The target is a DUF6907 domain-containing protein from Streptomyces, or possibly one domain of it. The site spans strands, loops and a short helical stretch, and is rich in aspartate and glutamate, with aromatic and aliphatic side chains among them.

Target sequence: MSTPRTITIPTADHGDVQVTEPDWCTADHTGEAYREDIEHTGAETHLVVFTACHGPVRTLPIGFLWRPFSPTNNQIMATLLMADDWHELDPAALTRAADSLTGHATTLRVYARQLNELQAHGGENQ

The starting design is a 64-residue minibinder: MTESERRYAEIIREKMIAFLRRGIAEDRPSVRVAVQNPDNPGADMAQFRFPRSQWPAALAAAEQ

Structure prediction before any mutation:
């Protein structure tokens, strides 16, 4: 069913360039880029953490990124916003990030149990 | 424009400058800026994307 689309993108240095548009790409490709910097980006998914003050807070957006004409990396990558910057991750790096996040989720549950104990003993019967 | 909207616009401007300068310093192929609205962090995240060819104009506009 999905046939790759070919689109034409104006570039700052190579005129109009024909580019294969992957079906996951949501970029509109407006604004000129150097040909080697043409990139495809996909829809992003976020982690949502519910908080008392602000309700849901969205963080850690992740999506796909591909620069088909890049001389340094023309592979499809994940891009993740973390620590006030975007990180490009290959499948192995993304798996390691997932393992780290899973470990941190375990830590949060340990803190939740400890917090329950602290709240149960705080303030009522010394 | 509300005070909350002015504050968010100022945060966006400051972050855009910082990200563009970082992209220049590191010679990145593009700069992506994501700015969460501290008053509406569950729904309101502005995102911008600038290829290298657009950095001078984007930086000049943000620094106005």
């Amino acid at each position: 069913m999905s046939t790759p689309r070919t689109i034409t993108i104006p570039t700052a240095d190579h005129g109009d360039v024909q580019v294969t548009e992957p079906d996951w790409c949501t970029a509109d490709h407006t604004g000129e880029a150097y040909r080697e910097d043409i990139e495809h980006t996909g829809a992003e998914t976020h982690l949502v953490v519910f908080t008392a003050c602000h309700g849901p807070v969205r963080t850690l957006p992740i999506g796909f990124l591909w620069r088909p004409f890049s001389p340094t990396n023309n592979q499809i990558m994940a891009t993740l916003l973390m620590a006030d910057d975007w990180h490009e991750l290959d499948p192995a790096a993304l798996t390691r990030a997932a393992d780290s996040l899973t470990g941190h989720a375990t830590t949060l549950r340990v803190y939740a149990r400890q917090l329950n104990e602290l709240q149960a003993h705080g303030g009522e019967n010394q | 424009m509300t005070e909350s909207e002015r504050r968010y616009a100022e945060i966006i401007r400051e972050k855009m400058i910082a990200f563009l300068r970082r992209g220049i310093a590191e010679d990145r192929p593009s700069v992506r800026v994501a700015v969460q609205n501290p008053d509406n962090p569950g729904a309101d995240m502005a995102q911008f994307r600038f290829p290298r060819s657009q950095w001078p104009a984007a930086l000049a506009a943000a620094e106005q």

All structures and changes in binding here are computed, not measured. Each mutant is built on the best design so far, the reference, and its substitutions carry forward only if it becomes the new reference.

The first mutant combines R32V and Q47H on the binder's two strands. R32 forms a salt bridge with target E44 and hydrogen-bonds to T79, Q47 hydrogen-bonds to the same glutamate, and both lie against target W86. Predicted affinity falls sharply. No reliable bound arrangement emerges, perhaps because both partners of target E44 change at once.

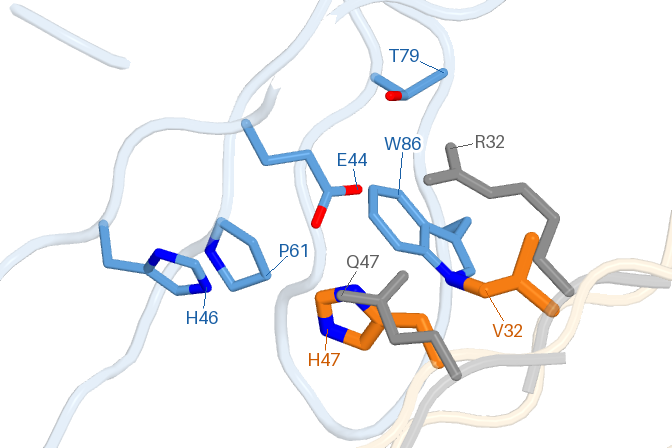
R32V and Q47H near target E44, T79 and W86, with old side chains gray, new ones orange and target residues blue. Only one of the repeated predictions is pictured each time, with dashes for its possible hydrogen bonds; some don't hold up in repeat predictions, and the text doesn't count them.

Next, R32Q is paired with R52K. Binder R32 reaches target E44, while R52, on the second helix, rests on target Y34 and forms salt bridges with E36 and D37. The pair appears highly detrimental to modelled binding, and the binder cannot be placed with confidence. Glutamine drops a charge and lysine has fewer hydrogen-bond donors than arginine, so either could contribute.

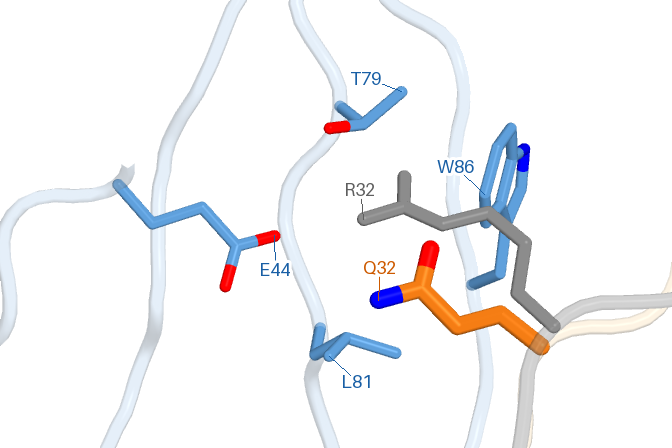
R32Q beside target E44, T79, L81 and W86.

R22M and R52H replace an arginine on each helix. Binder R22 engages target D85 and the backbone of D84, and R52 engages target E36 and D37. Incorporating both is expected to reduce affinity greatly. The resulting complex is too uncertain to interpret, though losing positive charge opposite acidic patches is a plausible cause.

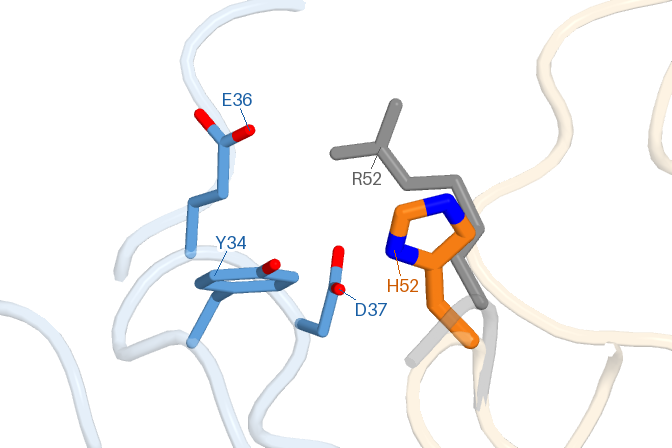
R52H beside target Y34, E36 and D37.

A34T changes a first-strand alanine that touches target W86, and W55H changes a second-helix tryptophan with no lasting target contact. Relative to the reference, this mutant is predicted to bind better, and both substitutions carry forward. Binder T34 now hydrogen-bonds to target W86 and sits against L81. Threonine's hydroxyl and methyl groups seem to suit this mixed surface, although W55H may share the credit.

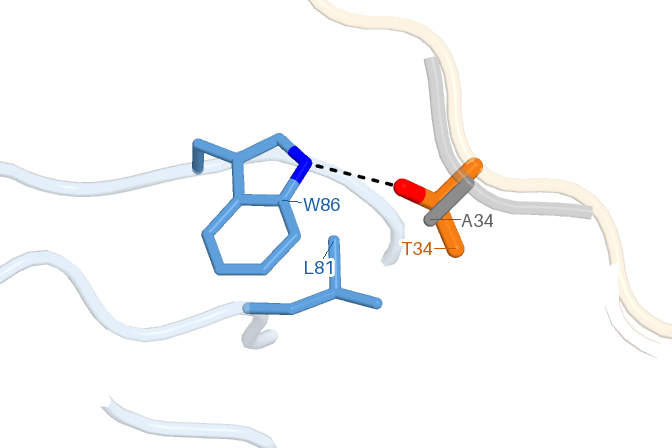
A34T with target L81 and W86.

Q47M replaces the binder glutamine that hydrogen-bonds to target E44. The computed effect is roughly neutral, and the reference stays. Methionine only grazes target E44 and W86, which suggests that the hydrogen bond contributes little.

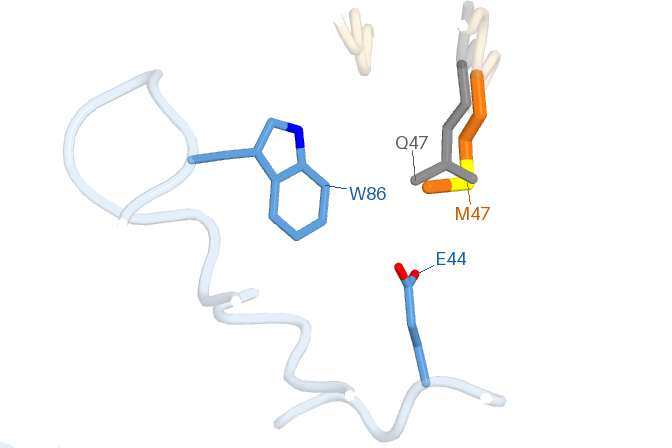
Q47M with target E44 and W86.

R32H, on its own, alters the arginine that pairs with target E44 and lies on W86. Predicted affinity is reduced. Histidine still touches target W86 and finds a hydrogen bond to E39, but the salt bridge disappears, as does binder T34's hydrogen bond. A shorter, mostly neutral side chain probably cannot replace arginine's reach and charge.

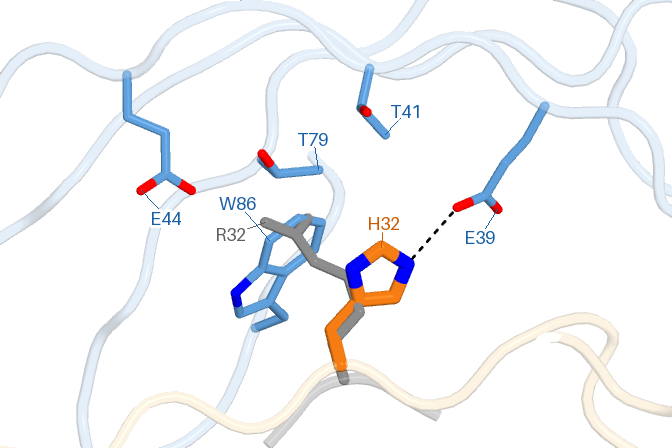
R32H among target E39, E44 and W86.

F19P and R32M change a first-helix phenylalanine resting on target D85 and, again, the partner of target E44. Together they appear detrimental to predicted binding. Binder M32 keeps contact with target W86 but forms no salt bridge, P19 makes no stable contact, and binder K15 loses its bridge to target D84. The missing charge, proline's tendency to disrupt helices, or both may be responsible.

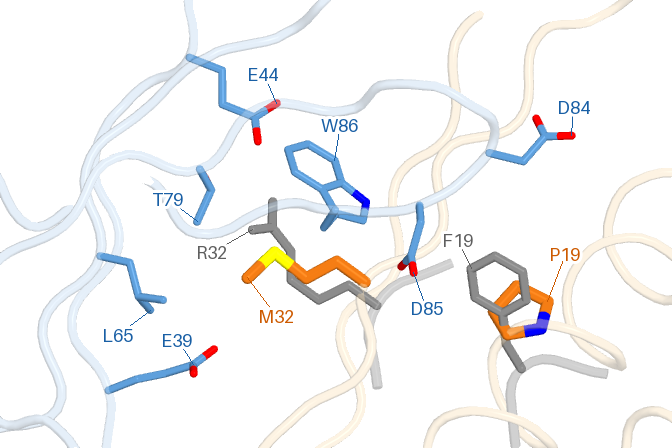
R32M and F19P with target E44, D84, D85 and W86.

P51R and R52Q sit where the binder's second strand meets its second helix. P51 touches target G31 and E32, while R52 pairs with target E36 and D37. Incorporating them is expected to weaken binding severely. No dependable complex is found, so an arginine next door apparently cannot stand in for R52, at least when the rigid proline is also lost.

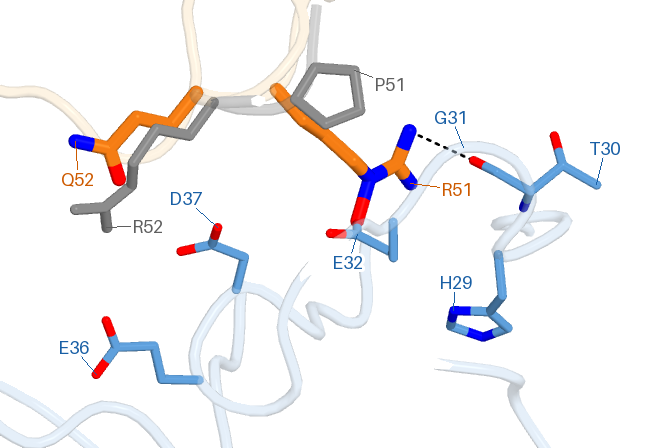
P51R and R52Q near target G31, E32, E36 and D37.

P29H replaces a loop proline lying against target D37 and R67, and S53F replaces a second-helix serine touching target Y34. This mutant is predicted to bind about as well as the reference and is not kept. Binder H29 hydrogen-bonds to target D37, S70 and the E36 backbone, and F53 spreads over target A12, E32 and Y34. Binder P51 loses its contacts with target G31 and E32, which may offset the gains.

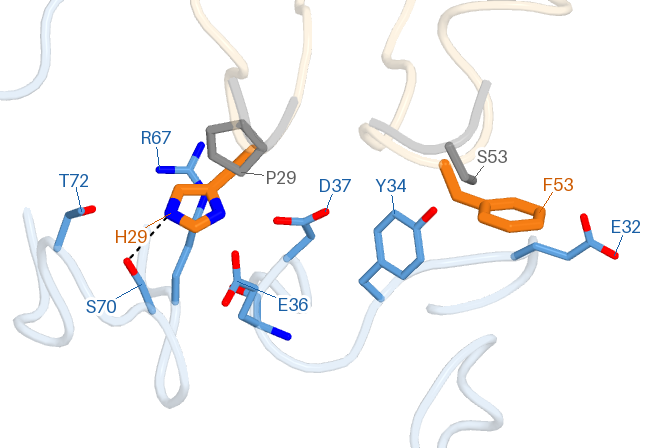
P29H and S53F with target E32, Y34, D37, R67 and S70.

P29L changes the same proline, while S30D changes a serine that just brushes target E39 and R67. The computed effect is strongly unfavorable, leaving the binder's position unresolved. Aspartate may be repelled by target E39, though leucine's part cannot be separated out.

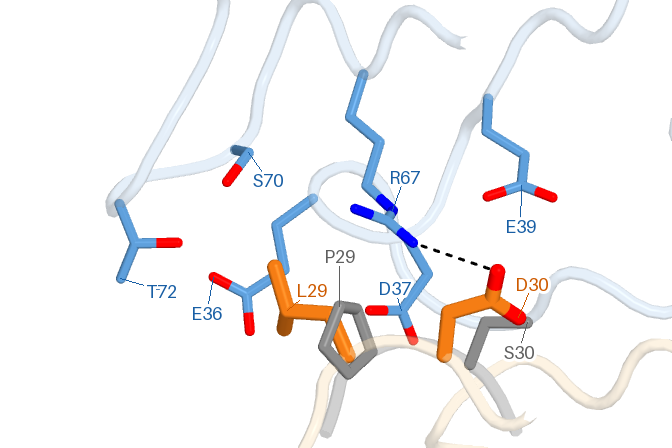
P29L and S30D near target D37, E39 and R67.

R52S alone replaces the arginine bridging target E36 and D37. Modelled affinity drops. Serine hydrogen-bonds to target D37 but cannot form salt bridges, and contacts gained around target D84 and D85 do not seem to compensate. This acidic pair likely prefers a long, positive partner.

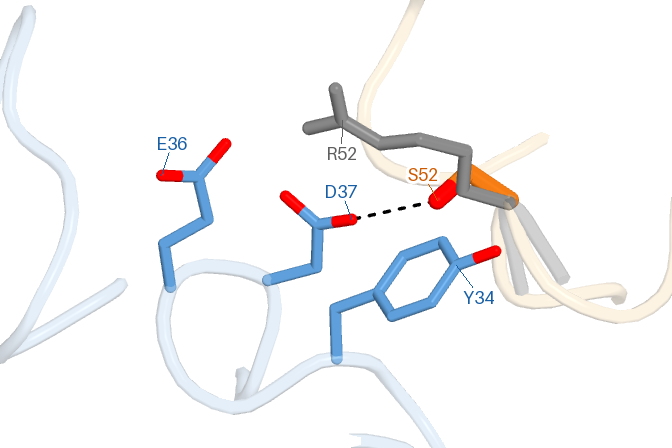
R52S beside target Y34, E36 and D37.

R32H returns alongside R49E. Binder R32 pairs with target E44, and R49, on the second strand, pairs with target E39. The combination appears very damaging to predicted binding and gives no trustworthy complex. Since R32H alone is milder on this reference, the charge reversal probably adds repulsion from target E39.

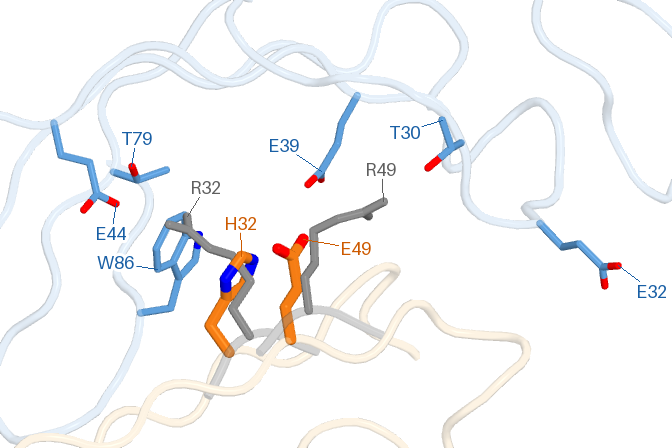
R32H and R49E with target E39, E44 and W86.

F19M and S53P alter the binder residues touching target D85 and Y34, respectively. Incorporating them is expected to leave affinity about the same, so the reference stands. Binder M19 only skims target D84 and D85, and P53 has no persistent contact, suggesting that neither original side chain is essential.

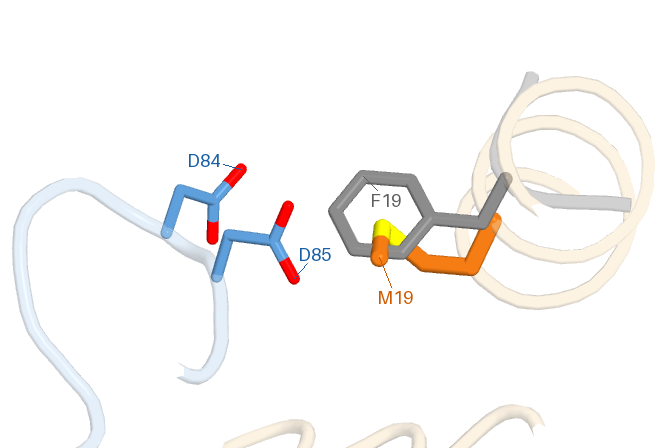
F19M beside target D84 and D85.

Y8K changes a first-helix tyrosine that has no stable contact with the target. Relative to the reference, it is predicted to bind better, and it carries forward. Lysine makes no lasting contact either. Elsewhere, binder F19 and R22 gain contacts around target D84 and D85, while binder T34 and Q47 lose hydrogen bonds. These shifts do not clearly explain the gain, though long-range attraction to the acidic target might.

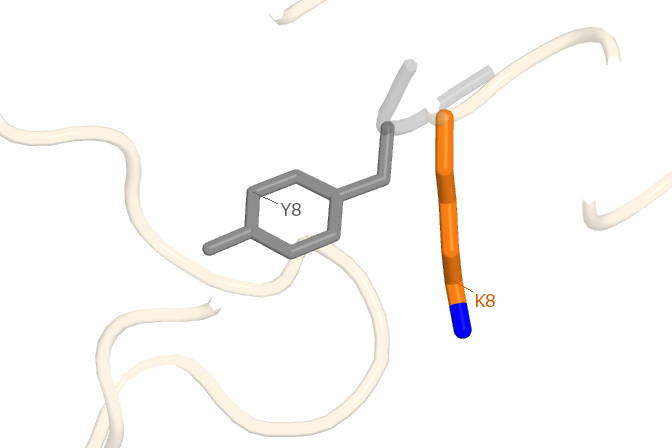
Y8K, with no target residue close enough to draw.

R32I puts a branched hydrophobic residue in place of the arginine contacting target E44 and W86. The computed effect is strongly unfavorable. Isoleucine still lies against target W86 and hydrogen-bonds to it through the backbone, but the salt bridge is gone. Covering the tryptophan seems insufficient without the charge.

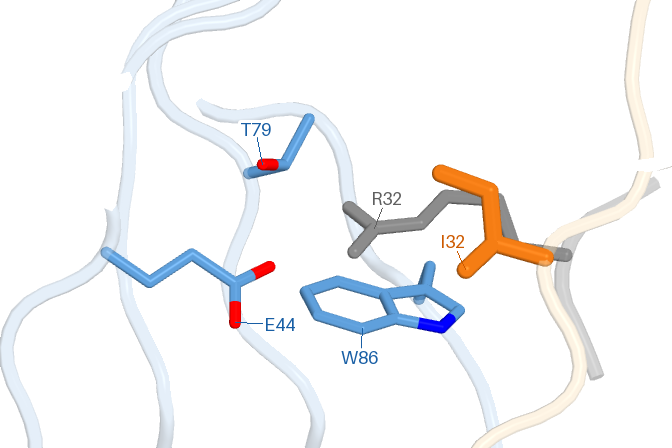
R32I with target E44, T79 and W86.

R22K comes with Q47D. Binder R22 contacts target D85 and the D84 backbone, while Q47 has no steady partner in this reference. Predicted affinity improves, and both substitutions are kept. Binder K22 retains the salt bridge to target D85, R49 gains one to target E44, and T34 regains its hydrogen bond to target W86. Binder D47 has no regular target contact but might help orient R49. Neither substitution can be credited alone.

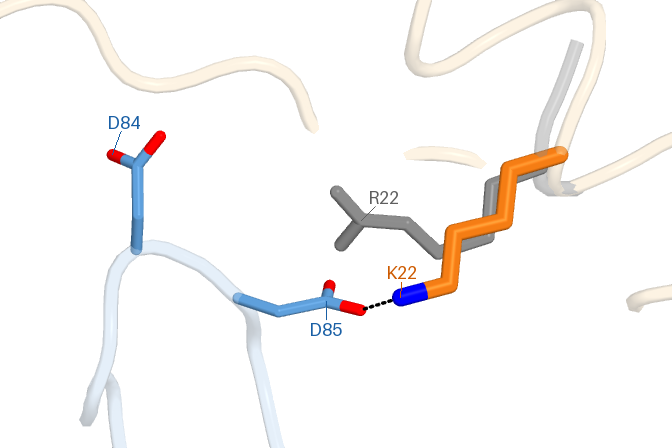
R22K beside target D84 and D85.

R49K and R52K exchange arginines for lysines. Binder R49 bridges target E39 and E44, and R52 engages target Y34, E36 and D37. The pair appears detrimental to modelled binding. Binder K49 keeps only the bridge to target E39, and K52 scarcely reaches target D37. Charge is unchanged, so arginine's broad guanidinium group probably matters at one or both positions.

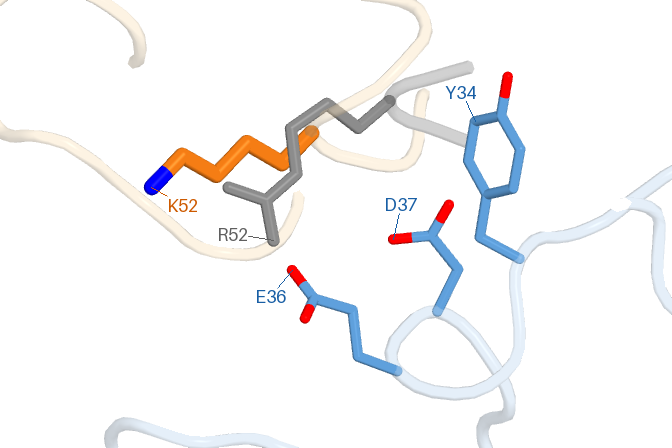
R52K beside target Y34, E36 and D37.

The best design carries Y8K, R22K, A34T, Q47D and W55H. It has a confidently modelled interface and is predicted to bind far better than the start.

Final sequence: MTESERRKAEIIREKMIAFLRKGIAEDRPSVRVTVQNPDNPGADMADFRFPRSQHPAALAAAEQ

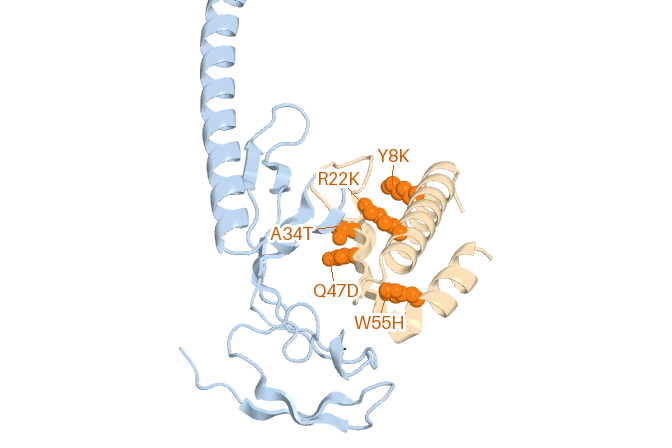
The final complex, with the target pale blue, the binder pale orange and side chains that differ from the start as orange spheres.

The predictions favor a binder that meets this target's carboxylates with well-placed arginines. The clearest cases are binder R32, pairing with target E44 while lying on W86, and binder R52, spanning target E36 and D37. Paired substitutions also support binder R49 opposite target E39 and E44. Binder K15, K22 and R28 supply positive charge to target D84 and D85, and a small side chain with a hydroxyl at position 34 appears to suit target L81 and W86.

Binder positions 19, 47 and 53 look more tolerant, and extra contacts at 29 and 53 bring no predicted gain. The predictions argue against neutral residues at 32 or 52, against trading both R49 and R52 for lysine, and, less certainly, against acidic side chains at 30 or 49, close to target E39.